A nanobody against the putative lipoprotein VirB7

The starting design was a 113-residue nanobody, modelled against a helical surface of VirB7, a putative type IV secretion system lipoprotein from Bacteroidota. All structures and binding effects described here were computed, and however reasonable they seem, none was measured. Residues are numbered sequentially along each chain, without an antibody numbering scheme.

Target sequence: MKKIFLAISIITTLAACQKNGEDKQKVMIDEVMAIHDEVMPKMDDIMTLKSSLDSAIKVSPDSAKAKQLYSALDSADNQMMDWMQAYNPDQVKGKSEEEVTKYYADEKAKISSVKELTNKSIEEAKGFLGK

Starting nanobody sequence: QVQLQESGGGLVQAGGSLRLSCAASGNIHSGNMLGWYRQAPGKEREFVAAIRGSGIPYYADSVKGRFTISRDNAKNTVYLQMNSLKPEDTAVYYCASFSRGYWGQGTQVTVSS

Backbone model:
Amino acid sequence: MKKIFLAISIITTLAACQKNGEDKQKVMIDEVMAIHDEVMPKMDDIMTLKSSLDSAIKVSPDSAKAKQLYSALDSADNQMMDWMQAYNPDQVKGKSEEEVTKYYADEKAKISSVKELTNKSIEEAKGFLGK
Amino acid sequence: QVQLQESGGGLVQAGGSLRLSCAASGNIHSGNMLGWYRQAPGKEREFVAAIRGSGIPYYADSVKGRFTISRDNAKNTVYLQMNSLKPEDTAVYYCASFSRGYWGQGTQVTVSS
Repeated sequence: MKKIFLAISIITTLAACQKNGEDKQKVMIDEVMAIHDEVMPKMDDIMTLKSSLDSAIKVSPDSAKAKQLYSALDSADNQMMDWMQAYNPDQVKGKSEEEVTKYYADEKAKISSVKELTNKSIEEAKGFLGK
Repeated sequence: QVQLQESGGGLVQAGGSLRLSCAASGNIHSGNMLGWYRQAPGKEREFVAAIRGSGIPYYADSVKGRFTISRDNAKNTVYLQMNSLKPEDTAVYYCASFSRGYWGQGTQVTVSS
């Protein structure tokens, strides 16, 4: 009787711990991917603004500001594409909970930085172009 | 409106090749990035490849050197040439427009060992 209750309790406890760990990882993945999904459509905005700045550069003898804004947009675009190419959750398959948590925390920080750069570069380009 | 229709999936042995096509209908805006994601059962969506209207391609590190994305703007069609296929490439492959999350219905690729 006592051994049977202990075995049932151990099995239930292990299942709950494993389920909790998997739920935490899914939450972290969803947070990373939500930021990616928010930023990705803005890459089209970047391409449109780069085209507009390129046109402004051609008609303005003093185009230093327009070139700076173009470069900032280009950097945001490149960082987003670099992140997408490198992002690989399989890197932490079978790793400890600490290593998994660190991986997704680091990736969330990277994609959040891309979001901030993207939003800032778009806002500044629009301000310069009067949009 | 953009609609995306994938084709070319199937069953292939490891080491084999497949070519996926994605026919886009509606107005595909110049400069729109098109590409491919994949999803295996029980896994999260995974980026595979993207290509700009200009033809500049991007690849997930896991497929680089094995997969080639290309685009025919006159036909509004994107292609994914998949070479040296591995069982790990088994998934539903979705064509995607990156602008507003338009997705095709997907095409199954199964790589047997």

The binder used its loops and its framework. M33 in CDR1, Y58 in CDR2, F98 in CDR3 and framework F47 covered a patch formed by the target's M40, M81 and M84. The binder's N32 and S99 hydrogen-bonded to target D44, while the backbones of its Y59 and D61 held target Q85. Binder residues E44, R45 and R52 formed salt bridges with the target's K26, D37 and D77, respectively.

The first step combined M33L, S54A, Y59V and R100T, and was predicted to strengthen binding. Leucine kept the contact with target M81 but gave up M40. Valine preserved the hydrogen bond to target Q85, which needs only the backbone, and positions 54 and 100 had no lasting contact before or after. These contacts did not explain the gain. All four edits were carried forward.

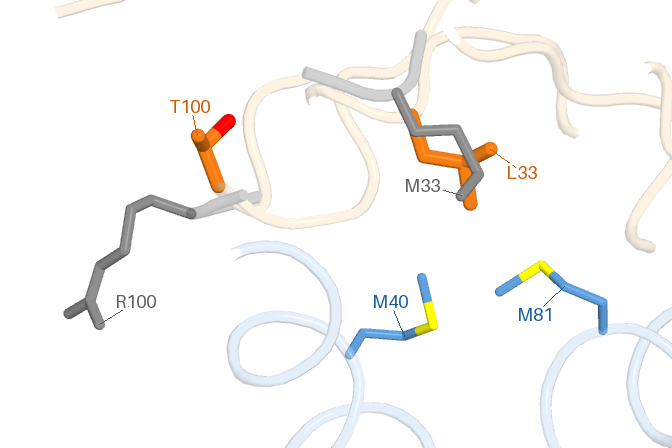
M33L and R100T near target M40 and M81, with old side chains in gray, new ones in orange and target residues in blue. These views use one predicted model apiece and draw its polar contacts as dashes; the discussion ignores those that don't recur across predictions.

With N32S and V59Y, predicted affinity was much lower than for the best design so far. The shorter serine in CDR1 lost the hydrogen bond to target D44, and the tyrosine in CDR2 only grazed target Q85. Loosening both polar attachments together may have been the cost, and the pair was dropped.

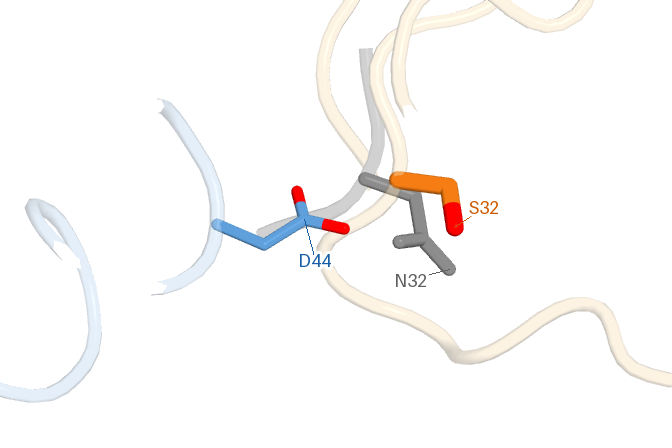
N32S beside target D44.

The next step, G31N, L33H, R52H and S99Y, was predicted to be very damaging. The model could not place this variant reliably, so its new contacts were unknown. Histidine probably could not replace arginine's salt bridge to target D77 or its packing against M47, and tyrosine demanded far more room than serine beside target D44.

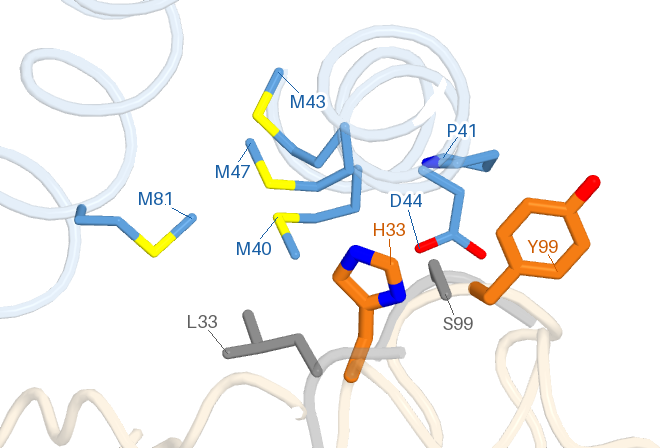
S99Y and L33H, overlaid on the earlier pose, with target M40, D44 and M81.

A variant carrying R52E, Y58I, F98Y and S99A was far less likely to bind, by the model, and had no dependable pose. Glutamate would bring a negative charge toward target D77, and alanine lacks the hydroxyl that bonded to target D44. Both aromatics lying against the target's methionines changed too, so no single cause could be assigned.

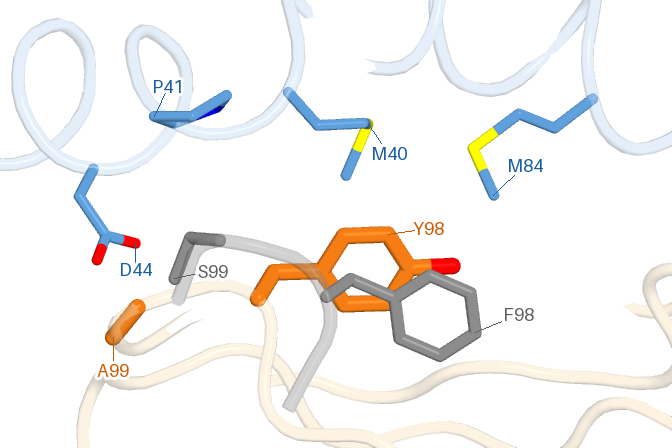
F98Y and S99A, overlaid on the earlier pose, with target M40, D44 and M84.

Pairing G31N with V59Y was predicted to weaken binding sharply, and left the placement uncertain. The binder's G31 had only brushed target D44 and M47. Glycine permits backbone shapes that other residues resist, so asparagine may have disturbed CDR1, although the tyrosine could also have been responsible.

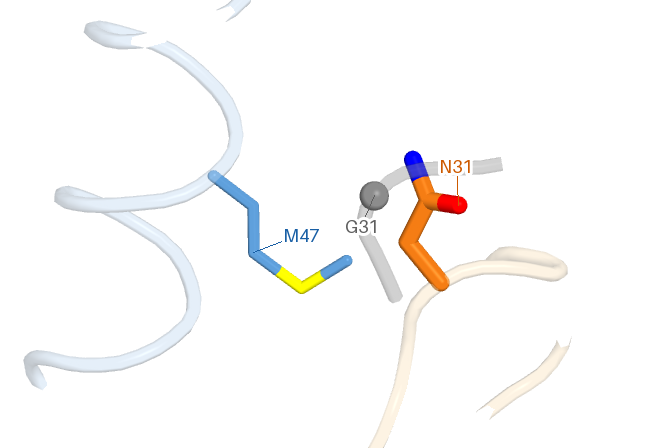
G31N near target M47.

P57T and S99T together were predicted to be advantageous. Position 57 in CDR2 had no persistent target contact with either residue. In CDR3, threonine retained serine's hydrogen bond and packing with target D44, and also reached M40 and M43. Its extra methyl group plausibly suited this meeting of acidic and hydrophobic surfaces, though P57T may have contributed. Binder N32 lost its hydrogen bond to D44, suggesting that this bond was dispensable here. Both edits joined the best design so far.

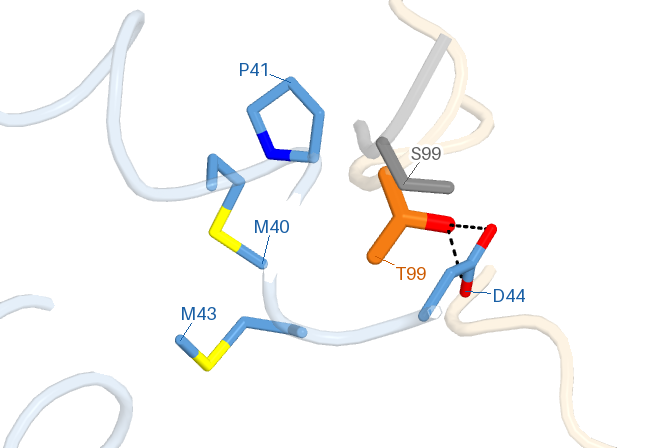
S99T among target M40, P41, M43 and D44.

Predicted affinity fell steeply with Y58S and F98W. Tryptophan touched target M40 as well as M84, binder Y37 gained a hydrogen bond to target H36, and binder E44 no longer lay close to the like-charged target D30. Serine still touched target M81 and bonded to its backbone, but lost the packing on Q85, and binder V59 lost its bond to Q85 too. The new contacts apparently did not make up for a looser hold on that glutamine.

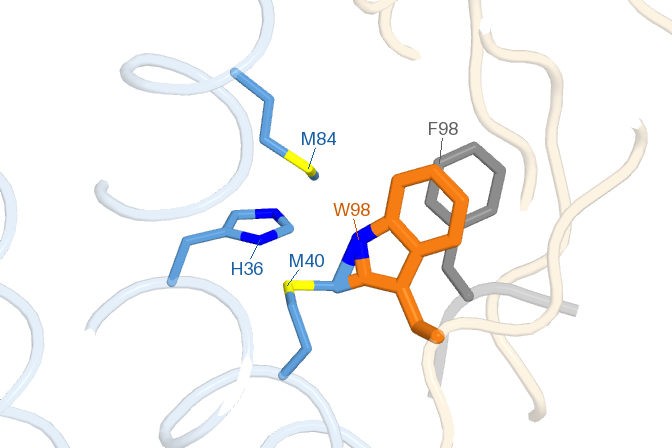
F98W with target H36, M40 and M84.

The combination L33M, R52Y, V59Y and T99S was predicted to be severely damaging, and no trustworthy pose emerged. Three edits restored starting residues. The other, R52Y, removed the positive charge facing target D77, while serine at 99 took away the methyl group near target M40 and M43.

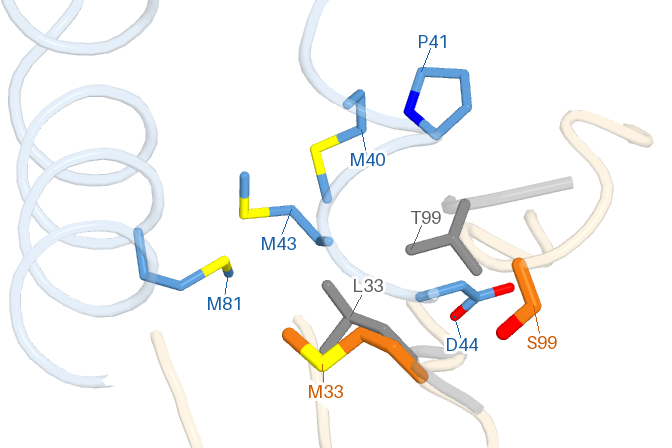
T99S and L33M, overlaid on the earlier pose, with target M40, M43, D44 and M81.

L33V with R52K made the nanobody much less likely to bind, by the model. The shorter valine no longer reached target M81. Lysine kept the salt bridge to target D77, but lost arginine's packing on M47 and lay near the target's positively charged K50. Keeping the charge was thus not enough in this pair, perhaps because both edits sacrificed packing.

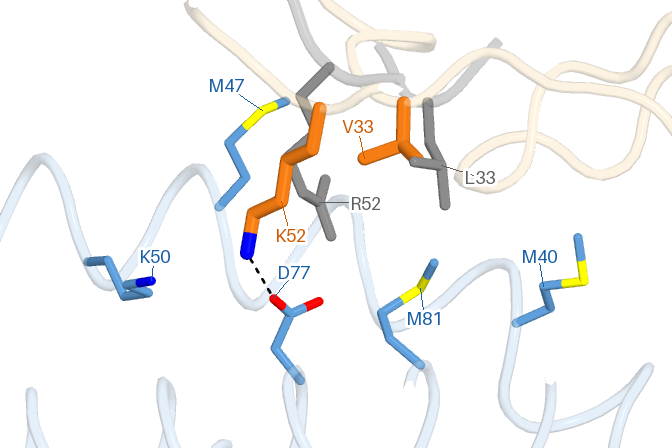
R52K and L33V with target M47, K50, D77 and M81.

For N32S, R52W, V59Y and T99S, predicted affinity was again far lower, with no reliable placement. Binder N32 had by then only a faint contact with target D44. The likelier costs were tryptophan's inability to form a salt bridge with target D77 and the smaller side chain at 99.

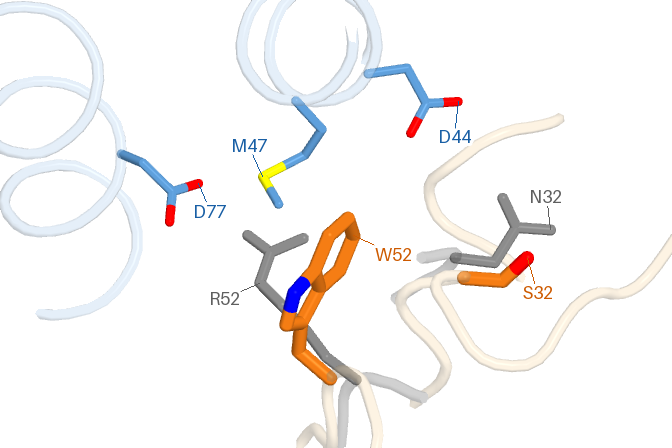
R52W and N32S, overlaid on the earlier pose, with target D44, M47 and D77.

Introducing L33I, Y58R, V59L and T99L was predicted to weaken binding greatly. The pose was unresolved, but leucine at 99 could not have supplied threonine's hydrogen bond to target D44. Arginine also replaced the flat ring that had rested on target M81 and Q85 with a flexible, charged chain.

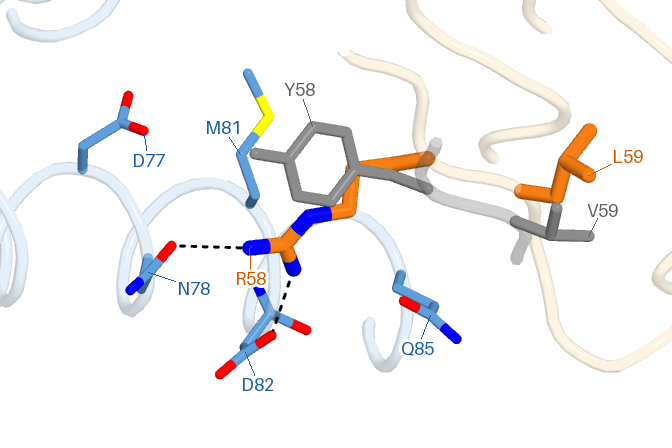
Y58R and V59L near target D77, M81, D82 and Q85.

The step combining L33T, V59I, F98Y and T100S was predicted to be highly damaging, and the model settled on no clear pose. Threonine and tyrosine would add hydroxyls where the binder had packed against target M81 and M84, possibly a poor match for methionine. Binder T100 had been only at the fringe of target D44.

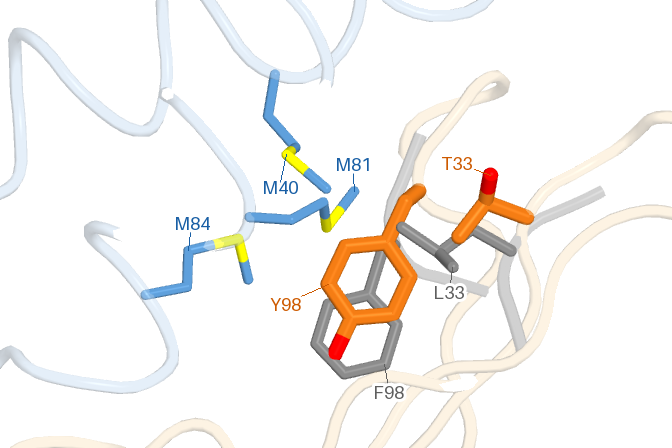
F98Y and L33T with target M40, M81 and M84.

L33I and R52L gave a much lower predicted affinity and an uncertain pose. Leucine might still pack against target M47 but could not pair with the charge of D77. Isoleucine, which branches closer to the backbone than leucine, may also have fitted differently against target M81.

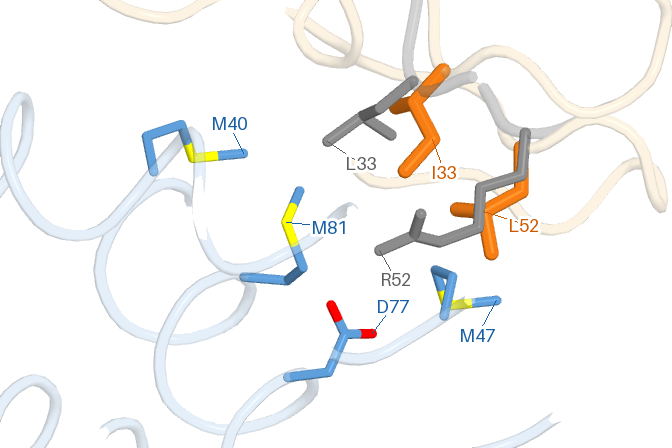
L33I and R52L, overlaid on the earlier pose, with target M47, D77 and M81.

By the model, a design with L33T, Y58K, V59Y and T99S was far less likely to bind. It could not be positioned with confidence. Both the leucine and the tyrosine covering target M81 had become more polar residues, which may have left that methionine without a suitable partner.

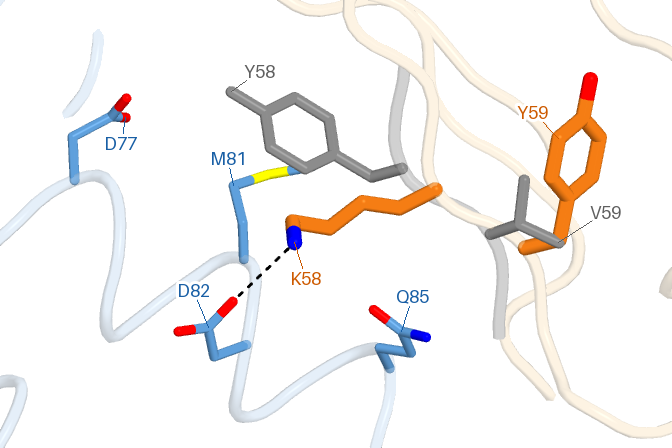
Y58K and V59Y near target D77, M81, D82 and Q85.

R52M, Y58F, V59I and T99W were together predicted to weaken binding markedly, again without a credible pose. The edits at 58 and 59 were conservative. Methionine, however, removed the charge opposite target D77, and tryptophan was probably too bulky for threonine's place among target M40, M43 and D44.

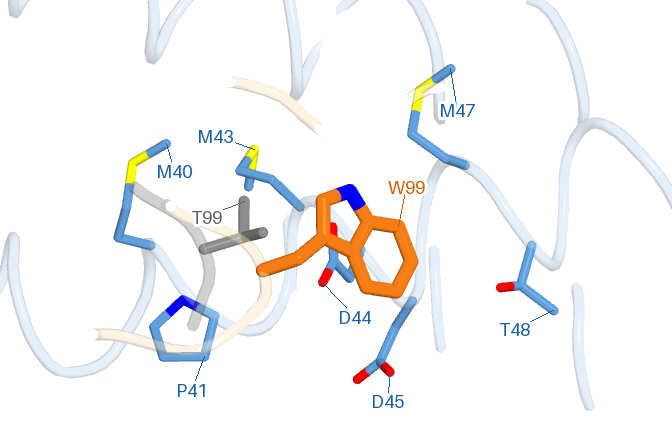
T99W, overlaid on the earlier pose, with target M40, M43, D44 and M47.

Combining L33I with Y58T was predicted to be strongly damaging. Isoleucine still packed on target M81, and threonine on M81 and Q85. Binder V59 lost its backbone bond to Q85, while binder D61 gained a hydrogen bond to that residue. The contacts explained little of so large a loss, although threonine offers much less surface than tyrosine.

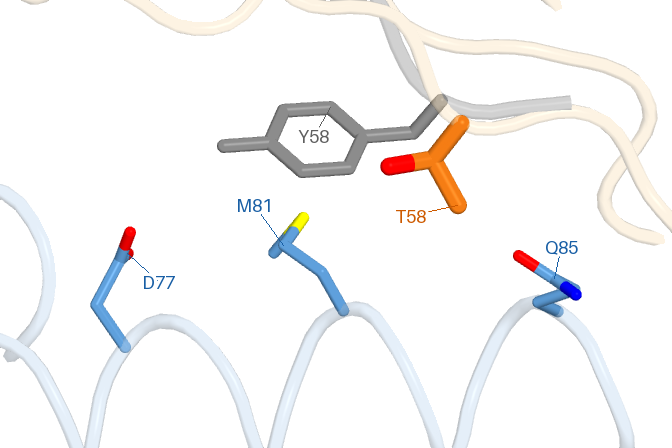
Y58T with target D77, M81 and Q85.

With V59Y and T99S, predicted affinity was lower, a plain but less drastic loss. Tyrosine kept the backbone bond to target Q85. Serine still bonded to and packed against target D44, but no longer touched M40 or M43. This supported a role for threonine's methyl group, without separating it from the edit at 59.

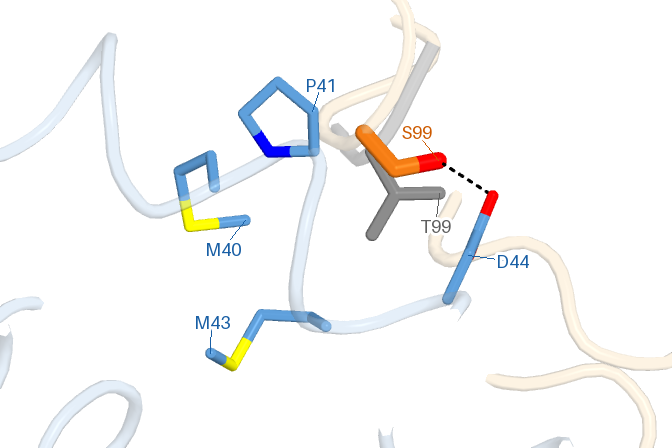
T99S among target M40, P41, M43 and D44.

The best design overall was therefore that of the sixth step, carrying M33L, S54A, P57T, Y59V, S99T and R100T. Its interface was modelled with confidence, and its predicted binding was much stronger than at the start.

Final nanobody sequence: QVQLQESGGGLVQAGGSLRLSCAASGNIHSGNLLGWYRQAPGKEREFVAAIRGAGITYVADSVKGRFTISRDNAKNTVYLQMNSLKPEDTAVYYCASFTTGYWGQGTQVTVSS

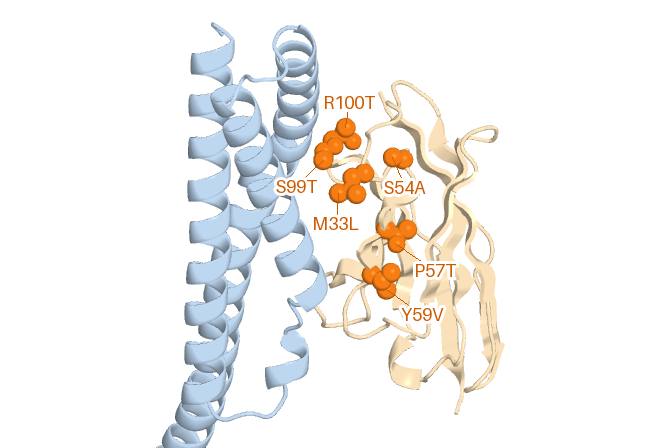
The final complex, with the target in pale blue, the binder in pale orange and the side chains that differ from the start as orange spheres.

The predictions favored a binder that covered the target's methionines and satisfied the polar groups around them. That meant leucine at binder position 33 and tyrosine at 58 against target M81, phenylalanines at 47 and 98 against M84, and threonine at 99 to bond with D44 while touching M40 and M43. Arginine at binder position 52 served both target D77 and M47, and the backbones of binder V59 and D61 held target Q85. The binder's framework K43, E44 and R45 paired with target D90, K26 and D37, although these positions were never varied.

The predictions disfavored replacing the binder's R52 or Y58, placing shorter or polar residues at 33, moving away from phenylalanine at 98 or threonine at 99, and returning to tyrosine at 59. Since no edit was tested alone, these preferences were inferred from combinations.